Q: The target is a Nudix hydrolase family protein from Bacillales.

Target sequence: MEFWQGASAVCVNDQRQLLMVKQGTPEEVKTWALPGGGKNKDETIEECCVREVWEETGYIARAIRELHVKHTQIEPFRVQVHYILIEIVGGNINIQDPDDLLSEWNG

Starting antibody Fv: VH: QVQLQQSGAEVKKPGESLKISCKGSGYSLTDHWIGWVRQMPGKGLEWMGIIFPDNDNIRYSPSFQGQVTISADKSISTAYMQWSSLKASDTAMYYCARNKPYRIGGILIPSISGFAIWGQGTMVTVSS VL: DIQMTQSPSTLSASVGDRVTITCRASQSIDDYLAWYQQKPGKAPKLLIYQTSELQSGVPSRFSGSESGTEFTLTISSLQPDDFATYYCQQSYDGLLTFGQGTKLEIK

Folding the sequences together gives this model.
């Protein structure tokens, strides 16, 4: 069983809105989700989270702390998804994902 | 646009060898599983095996282990299925298909939640 | 090995009917269940993945659900385009087993 790790970024602004992106493959209808993706072998999980935020939004983020780790098993993988609290320290909305929007967190 | 193009129909005699192909376009094969599915005339779907071309990780259905060889050449985005000695009972439609990754929220895990993209099929007829 | 028992083998129905097709797994398979539609001479088409997730481009009259090891494909109001053969497939154990199929015919 191979080990697989990924990160999801959790970022809430002063108006209690959650940072989200429209994600999906080029051949599918995109859906709203937290920024995130799989970890590369040459980075930490925090670096993965920051990288995915930049790639998907154009924002430069700092990882604050891990909030939760989801564990599951999906053949052929043992899977961990790390939910990382981040703050935005720079950058701006990037055209790479033209539907990037902040949304309200109702939790 | 992601597509899988299979090689053309084959008419063969028992004992002959055969290699059929499944070429991907619109993406690299290295990030996805390619599966092979047999459908005998008038029958249901049978999964034969899968390959992850990036690392040549191959799994066969127990029913097909030792009966066929699955391979890939990732440099030309092509997966293959191969018989060394065909039988009349190998007469069937053969499909290749690319996995749909398993989704947790916005994260795609490179495993298999289904087959979302299919080739057009290769009809193989083996007549004595 | 995990067996998928699909029922019924043949189902006759009229346009507008609510139709259900079931697959029973011989053991727990979590949510690793997909549904396909196949028309004569055509490759299968993915309808539902992960038990209840609708594939992009599939009409919302299709839905999937589960109770224990029993999985159900529902068509809420049958349309002429829906007369086809339907297959379930499990992917839990890396041995991607199909059910034997259900032929949905016009009454």
């Amino acid at each position: 069983m191979e080990f697989w790790q990924g990160a999801s970024a959790v970022c809430v602004n002063d108006q209690r809105q959650l940072l989200m992106v429209k994600q999906g493959t080029p051949e599918e209808v995109k859906t709203w989700a937290l920024p995130g993706g799989g970890k590369n072998k040459d980075e930490t999980i925090e670096e993965c989270c920051v990288r995915e935020v930049w790639e998907e939004t154009g924002y430069i983020a700092r990882a604050i702390r891990e909030l939760h780790v989801k564990h599951t098993q999906i053949e052929p993988f043992r899977v961990q998804v790390h939910y990382i609290l981040i703050e935005i320290v720079g950058g701006n909305i990037n055209i790479q994902d033209p539907d990037d929007l902040l949304s309200e967190w109702n939790g | 646009q992601v597509q899988l193009q299979q090689s053309g129909a084959e008419v063969k005699k028992p004992g002959e060898s055969l290699k059929i192909s499944c070429k991907g376009s619109g993406y690299s094969l290295t990030d996805h599983w390619i599966g092979w599915v047999r459908q005998m005339p008038g029958k249901g779907l049978e999964w034969m095996g899968i390959i992850f071309p990036d690392n040549d990780n191959i799994r066969y259905s127990p029913s097909f282990q030792g009966q066929v060889t699955i391979s890939a050449d990732k440099s030309i985005s092509t997966a293959y299925m191969q018989w060394s000695s065909l039988k009349a009972s190998d007469t069937a439609m053969y499909y290749c298909a690319r996995n749909k990754p398993y989704r947790i929220g916005g994260i795609l895990i490179p495993s298999i939640s289904g087959f979302a993209i299919w080739g057009q099929g290769t009809m193989v007829t083996v007549s004595s | 090995d995990i067996q998928m028992t699909q029922s019924p083998s043949t189902l006759s129905a009229s346009v507008g009917d609510r139709v259900t097709i079931t697959c029973r797994a011989s053991q727990s398979i979590d949510d690793y269940l997909a549904w396909y539609q196949q028309k004569p001479g055509k490759a299968p088409k993915l309808l539902i993945y992960q038990t209840s997730e609708l594939q992009s481009g599939v009409p919302s009259r299709f839905s999937g659900s589960e109770s224990g090891t029993e999985f159900t494909l529902t068509i809420s109001s049958l349309q002429p385009d829906d007369f086809a053969t339907y297959y379930c497939q499990q992917s839990y154990d890396g041995l991607l087993t199909f059910g034997q199929g259900t032929k949905l015919e016009i009454k």

All structures and binding verdicts here come from computation, not from measurement.

With each chain numbered sequentially, what do VH leucine 108 to aspartate and isoleucine 109 to threonine do?

A: In CDR-H3, Leu108 grazes target Trp4 and Thr25, while Ile109 rests against Trp4 and Val79. The modelled interface improves, making this the incumbent. Both new residues keep those contacts and some others disappear, so contacts explain neither the gain nor which mutation supplies it.

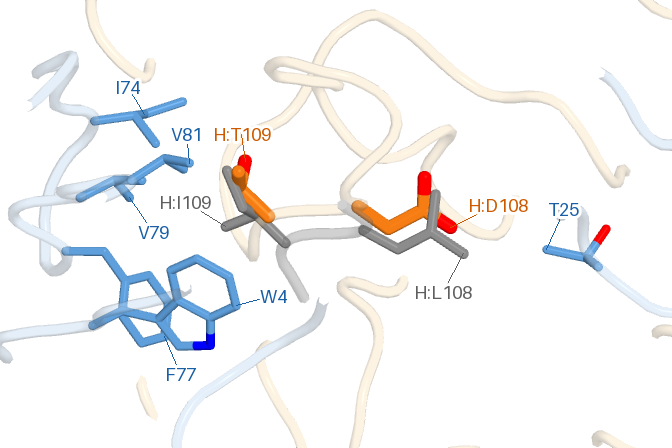
VH leucine 108 to aspartate and isoleucine 109 to threonine near target Trp4, Thr25 and Val79, with old side chains gray, new ones orange and target residues blue. Each close-up shows one of several predicted models, with close polar atoms joined by dashes; the text goes by what most predictions agree on, which may be fewer bonds.

Q: What about VH isoleucine 107 to valine?

A: Ile107 lies against target Ser8, Gly36 and Gly37. This design is far more likely to bind, by the model, and becomes the incumbent. Val107 meets target Trp4, Val81 and both glycines, while VH Arg103 and Gly106 gain hydrogen bonds. The smaller side chain probably lets the loop settle closer.

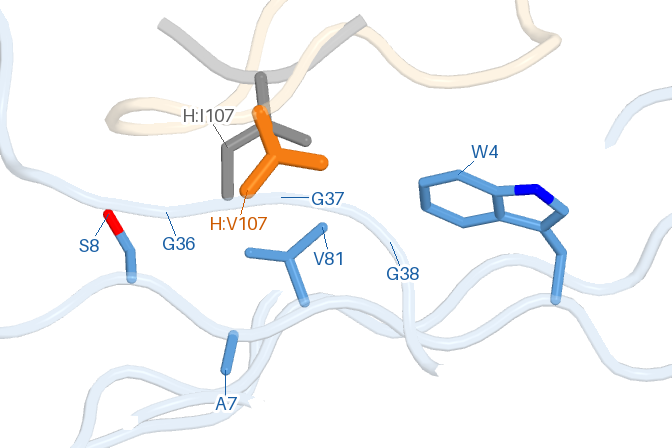
VH isoleucine 107 to valine, with target Trp4, Gly36, Gly37 and Val81.

Q: And VH threonine 109 to isoleucine with serine 113 to glycine?

A: Thr109 touches target Trp4 and Val79; Ser113 has no stable partner. The modelled interface deteriorates sharply, so the incumbent stays. Ile109 adds target Phe77, but VH Phe52 loses it. Extra bulk may displace CDR-H2, or glycine may loosen CDR-H3.

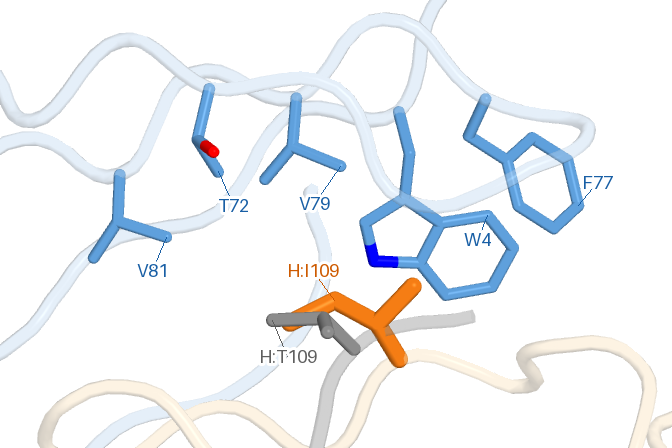
VH threonine 109 to isoleucine, with target Trp4, Phe77 and Val79.

Q: How about VH isoleucine 112 to methionine with VL tyrosine 32 to lysine?

A: Ile112 contacts target Ile74, and Tyr32, in CDR-L1, hydrogen-bonds to target Thr72. By the model, binding is less likely, and both mutations are dropped. The replacements keep those partners, but CDR-H2 loses contacts with target Pro76 and Phe77, suggesting a shifted fit.

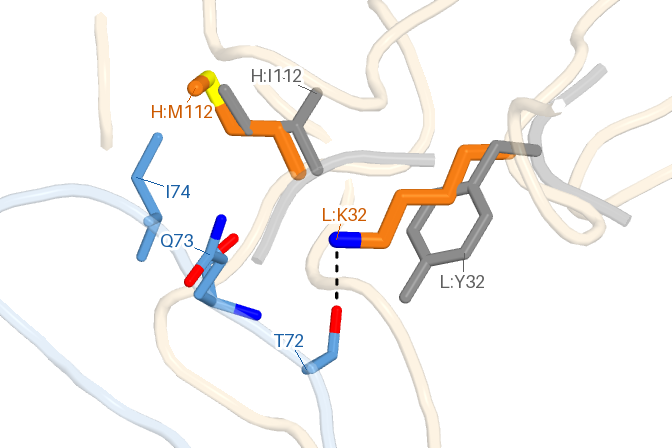
VH isoleucine 112 to methionine and VL tyrosine 32 to lysine, with target Thr72 and Ile74.

Q: What follows from VH asparagine 57 to tyrosine with VL aspartate 93 to glutamate?

A: Asn57, in CDR-H2, touches target Pro76; Asp93, in CDR-L3, makes no lasting contact. The modelled interface improves, and both mutations join the incumbent. Tyr57 lies against target Glu75 and Pro76, hydrogen-bonding to the former, while Glu93 reaches target Gln73. Longer reach may help at either position.

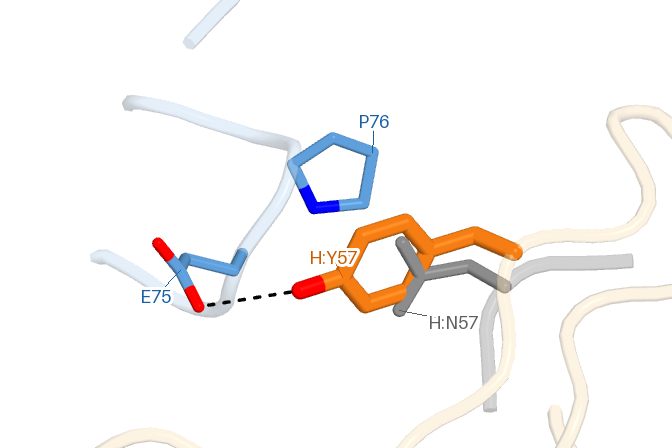
VH asparagine 57 to tyrosine, with target Glu75 and Pro76.

Q: And VH tryptophan 33 to alanine with arginine 59 to lysine?

A: Trp33, in CDR-H1, covers target Ile74, Pro76 and Phe77; Arg59 forms a salt bridge with target Glu75. The design is less likely to bind, by the model, and is set aside. Neither replacement holds a contact. Alanine presumably leaves the hydrophobic patch exposed, and lysine keeps the charge but may lack the reach.

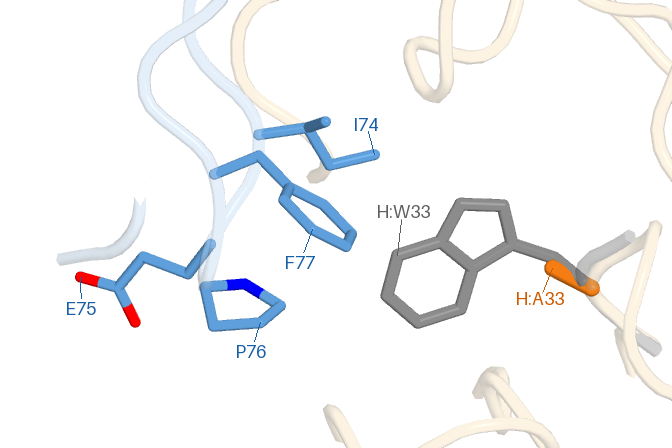
VH tryptophan 33 to alanine, with target Ile74, Pro76 and Phe77.

Q: What does VH proline 110 to glycine do?

A: Pro110 nestles among target Trp4, Phe77 and Val79. Binding becomes far less likely, by the model, so proline stays. No reliable pose emerges from which to read contacts. Glycine probably sacrifices both the ring's packing and its restraint on the loop.

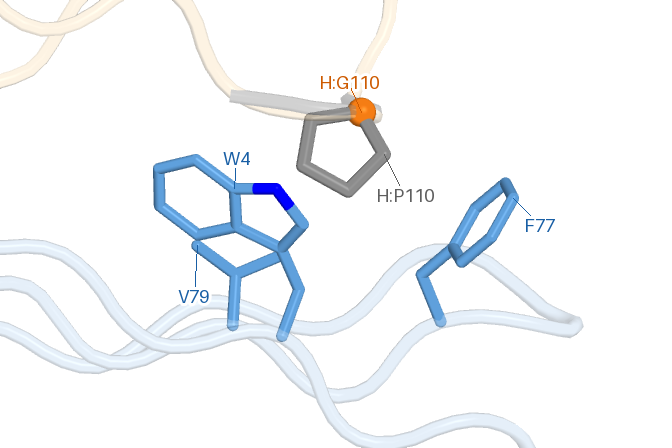
VH proline 110 to glycine, with target Trp4, Phe77 and Val79.

Q: How about VH isoleucine 104 to glutamine with VL tyrosine 32 to glutamine?

A: Ile104 touches target Lys70, Val81 and Tyr83; Tyr32 bonds to target Thr72. The modelled interface holds level, and the incumbent stands. Gln104 keeps Lys70 and Val81 and hydrogen-bonds to target Tyr83 and Ser8, while Gln32 only brushes Thr72. Gains and losses may cancel.

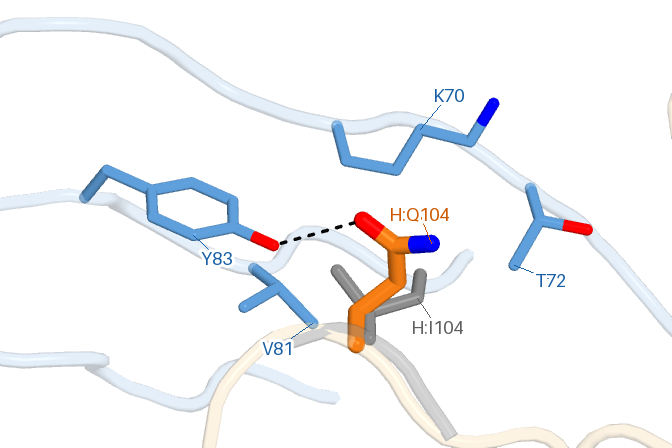
VH isoleucine 104 to glutamine, with target Lys70, Val81 and Tyr83.

Q: And VH tyrosine 57 to phenylalanine with glycine 106 to serine?

A: Tyr57 hydrogen-bonds to target Glu75, and the Gly106 backbone to target Gln23. The modelled interface deteriorates, and neither mutation is kept. Phe57 still packs but has no hydroxyl for Glu75; Ser106 bonds to the target Leu34 backbone instead of Gln23. Either change could be responsible.

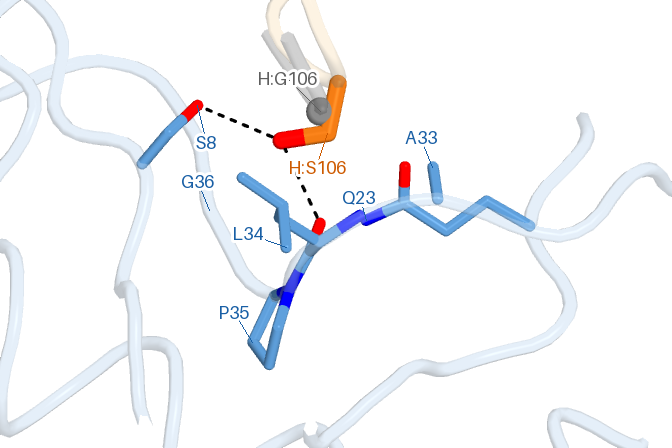
VH glycine 106 to serine, with target Gln23 and Leu34.

Q: What about VH tyrosine 57 to tryptophan with glycine 106 to arginine?

A: The starting bonds are again to target Glu75 and Gln23. This design is far less likely to bind, by the model, and is discarded. Trp57 leaves Glu75, while Arg106 makes many contacts, including a salt bridge with target Glu56. However, VH Lys100 loses its bridge to target Glu28, so the added bulk may unseat the loops.

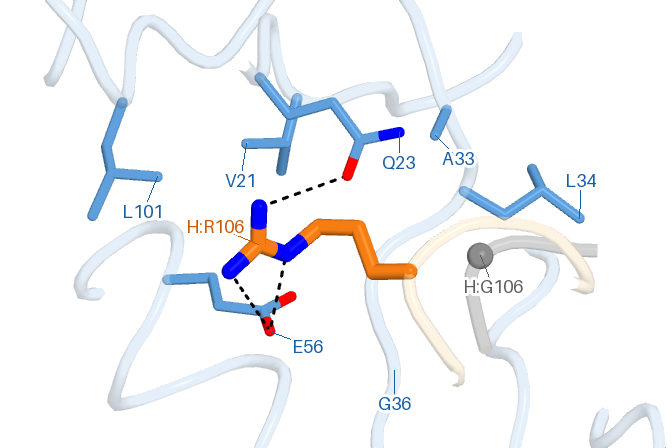
VH glycine 106 to arginine, with target Val21, Gln23 and Glu56.

Q: And VH serine 111 to arginine?

A: Ser111 skims target Thr72, Gln73, Ile74 and Val79. By the model, binding is about as likely, so serine remains. Arg111 hydrogen-bonds to Thr72 and the Gln73 backbone, but VL Tyr32 and Glu93 lose those same partners, apparently an even trade.

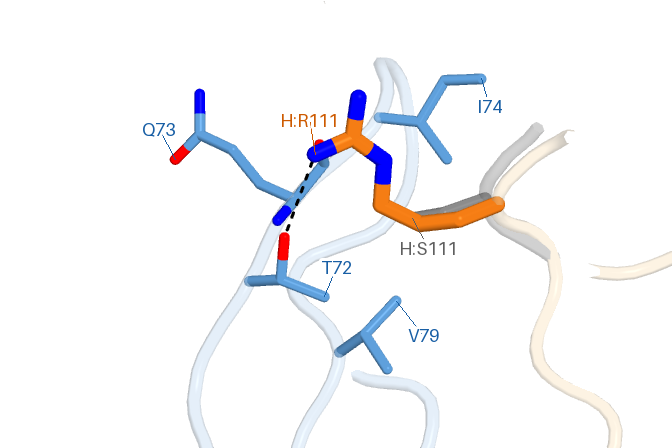
VH serine 111 to arginine, with target Thr72, Gln73 and Ile74.

Q: What comes of VH tyrosine 57 to aspartate with proline 110 to valine?

A: Tyr57 engages target Glu75 and Pro76; Pro110 meets target Trp4, Phe77 and Val79. The modelled interface deteriorates, leaving the incumbent in place. Asp57 keeps only Pro76, Val110 loses Val79, and the VH Arg59 salt bridge breaks. Repulsion between aspartate and Glu75 is plausible, as is a looser loop without proline.

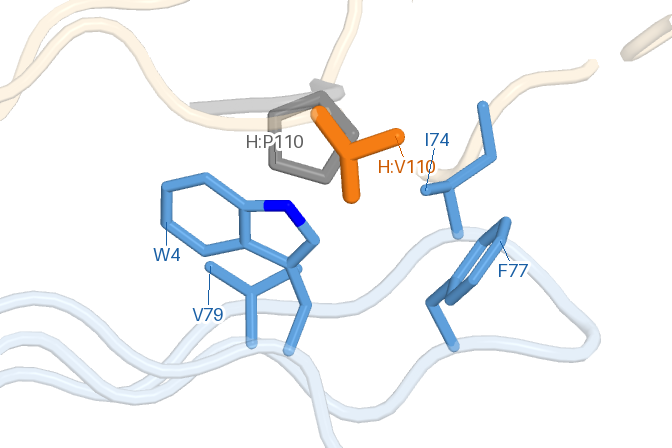
VH proline 110 to valine, with target Trp4, Phe77 and Val79.

Q: How about VL tyrosine 32 to isoleucine?

A: Tyr32 hydrogen-bonds to target Thr72. The modelled interface fares about the same, and tyrosine stays. Ile32 merely grazes Thr72, suggesting that the bond contributes little.

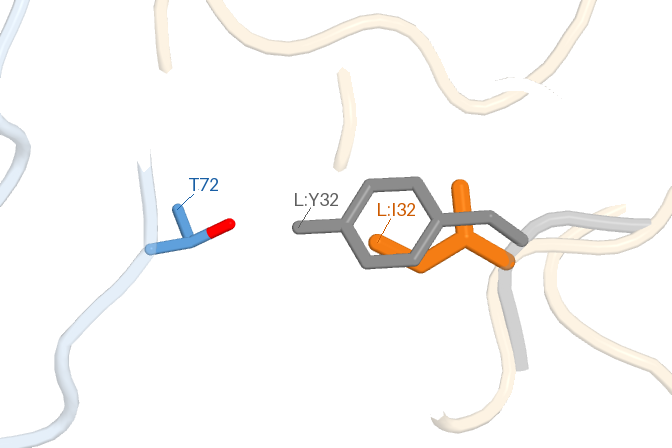
VL tyrosine 32 to isoleucine, with target Thr72.

Q: And VH asparagine 55 to alanine?

A: Asn55, in CDR-H2, lightly touches target Pro76 and Phe77. The modelled likelihood of binding hardly moves, and the incumbent stands. Ala55 makes the same glancing contacts, so this side chain seems peripheral.

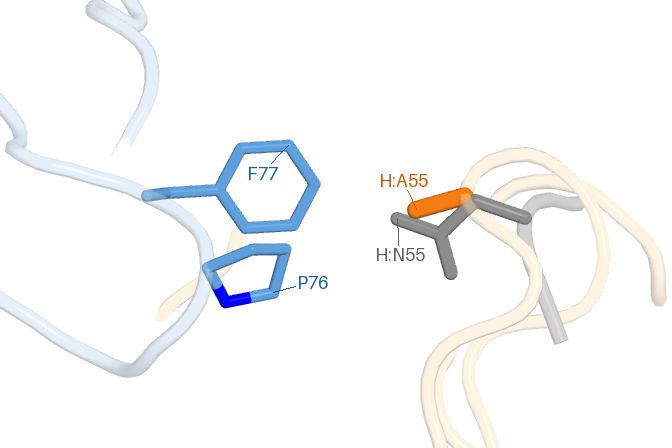
VH asparagine 55 to alanine, with target Pro76 and Phe77.

Q: What about VL glutamate 93 to threonine?

A: Glu93 rests against target Gln73. The modelled interface is comparable, and glutamate is retained. Thr93 loses that contact at no evident cost, hinting that VH Tyr57 drives the earlier paired gain.

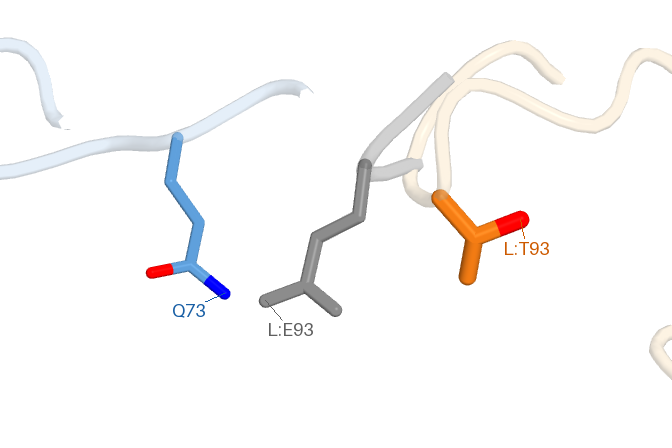
VL glutamate 93 to threonine, with target Gln73.

Q: Which design is best overall?

A: The incumbent, carrying VH Tyr57, Val107, Asp108 and Thr109 plus VL Glu93. By the model, it is far more likely to bind than the starting antibody, and its interface is confidently predicted.

Its sequence: VH: QVQLQQSGAEVKKPGESLKISCKGSGYSLTDHWIGWVRQMPGKGLEWMGIIFPDNDYIRYSPSFQGQVTISADKSISTAYMQWSSLKASDTAMYYCARNKPYRIGGVDTPSISGFAIWGQGTMVTVSS VL: DIQMTQSPSTLSASVGDRVTITCRASQSIDDYLAWYQQKPGKAPKLLIYQTSELQSGVPSRFSGSESGTEFTLTISSLQPDDFATYYCQQSYEGLLTFGQGTKLEIK

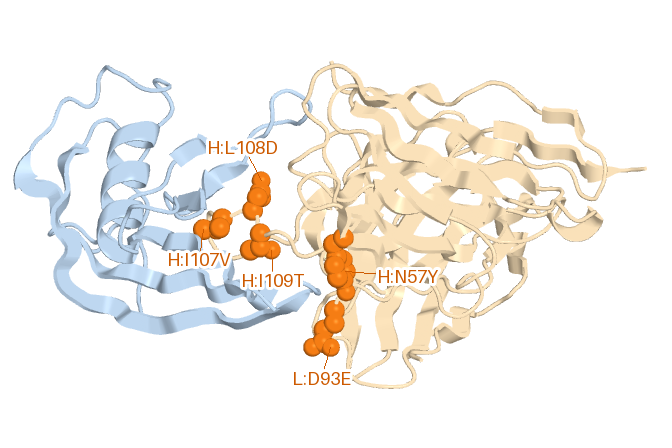
The final complex, with the target pale blue, the binder pale orange and mutated side chains as orange spheres.

Q: What does this target want from a binder?

A: The predictions favor a compact CDR-H3 against the target's strands: VH Val107 beside target Gly36 and Gly37, and VH Pro110 among target Trp4, Phe77 and Val79. Single mutations support both choices.

Paired mutations suggest, less firmly, keeping glycine at VH 106, threonine at VH 109 and a large aromatic at VH 33. Target Glu75 appears to prefer a hydroxyl-bearing ring at VH 57 and arginine at VH 59, while VH Arg98 and Lys100 complement target Glu27 and Glu28.

VH 55, 104 and 111 and VL 32 and 93 tolerate some variation. The predictions argue against replacing VH Pro110 and, more tentatively, against bulk at VH 106 or negative charge at VH 57. New contacts seem to offer little when they displace existing ones.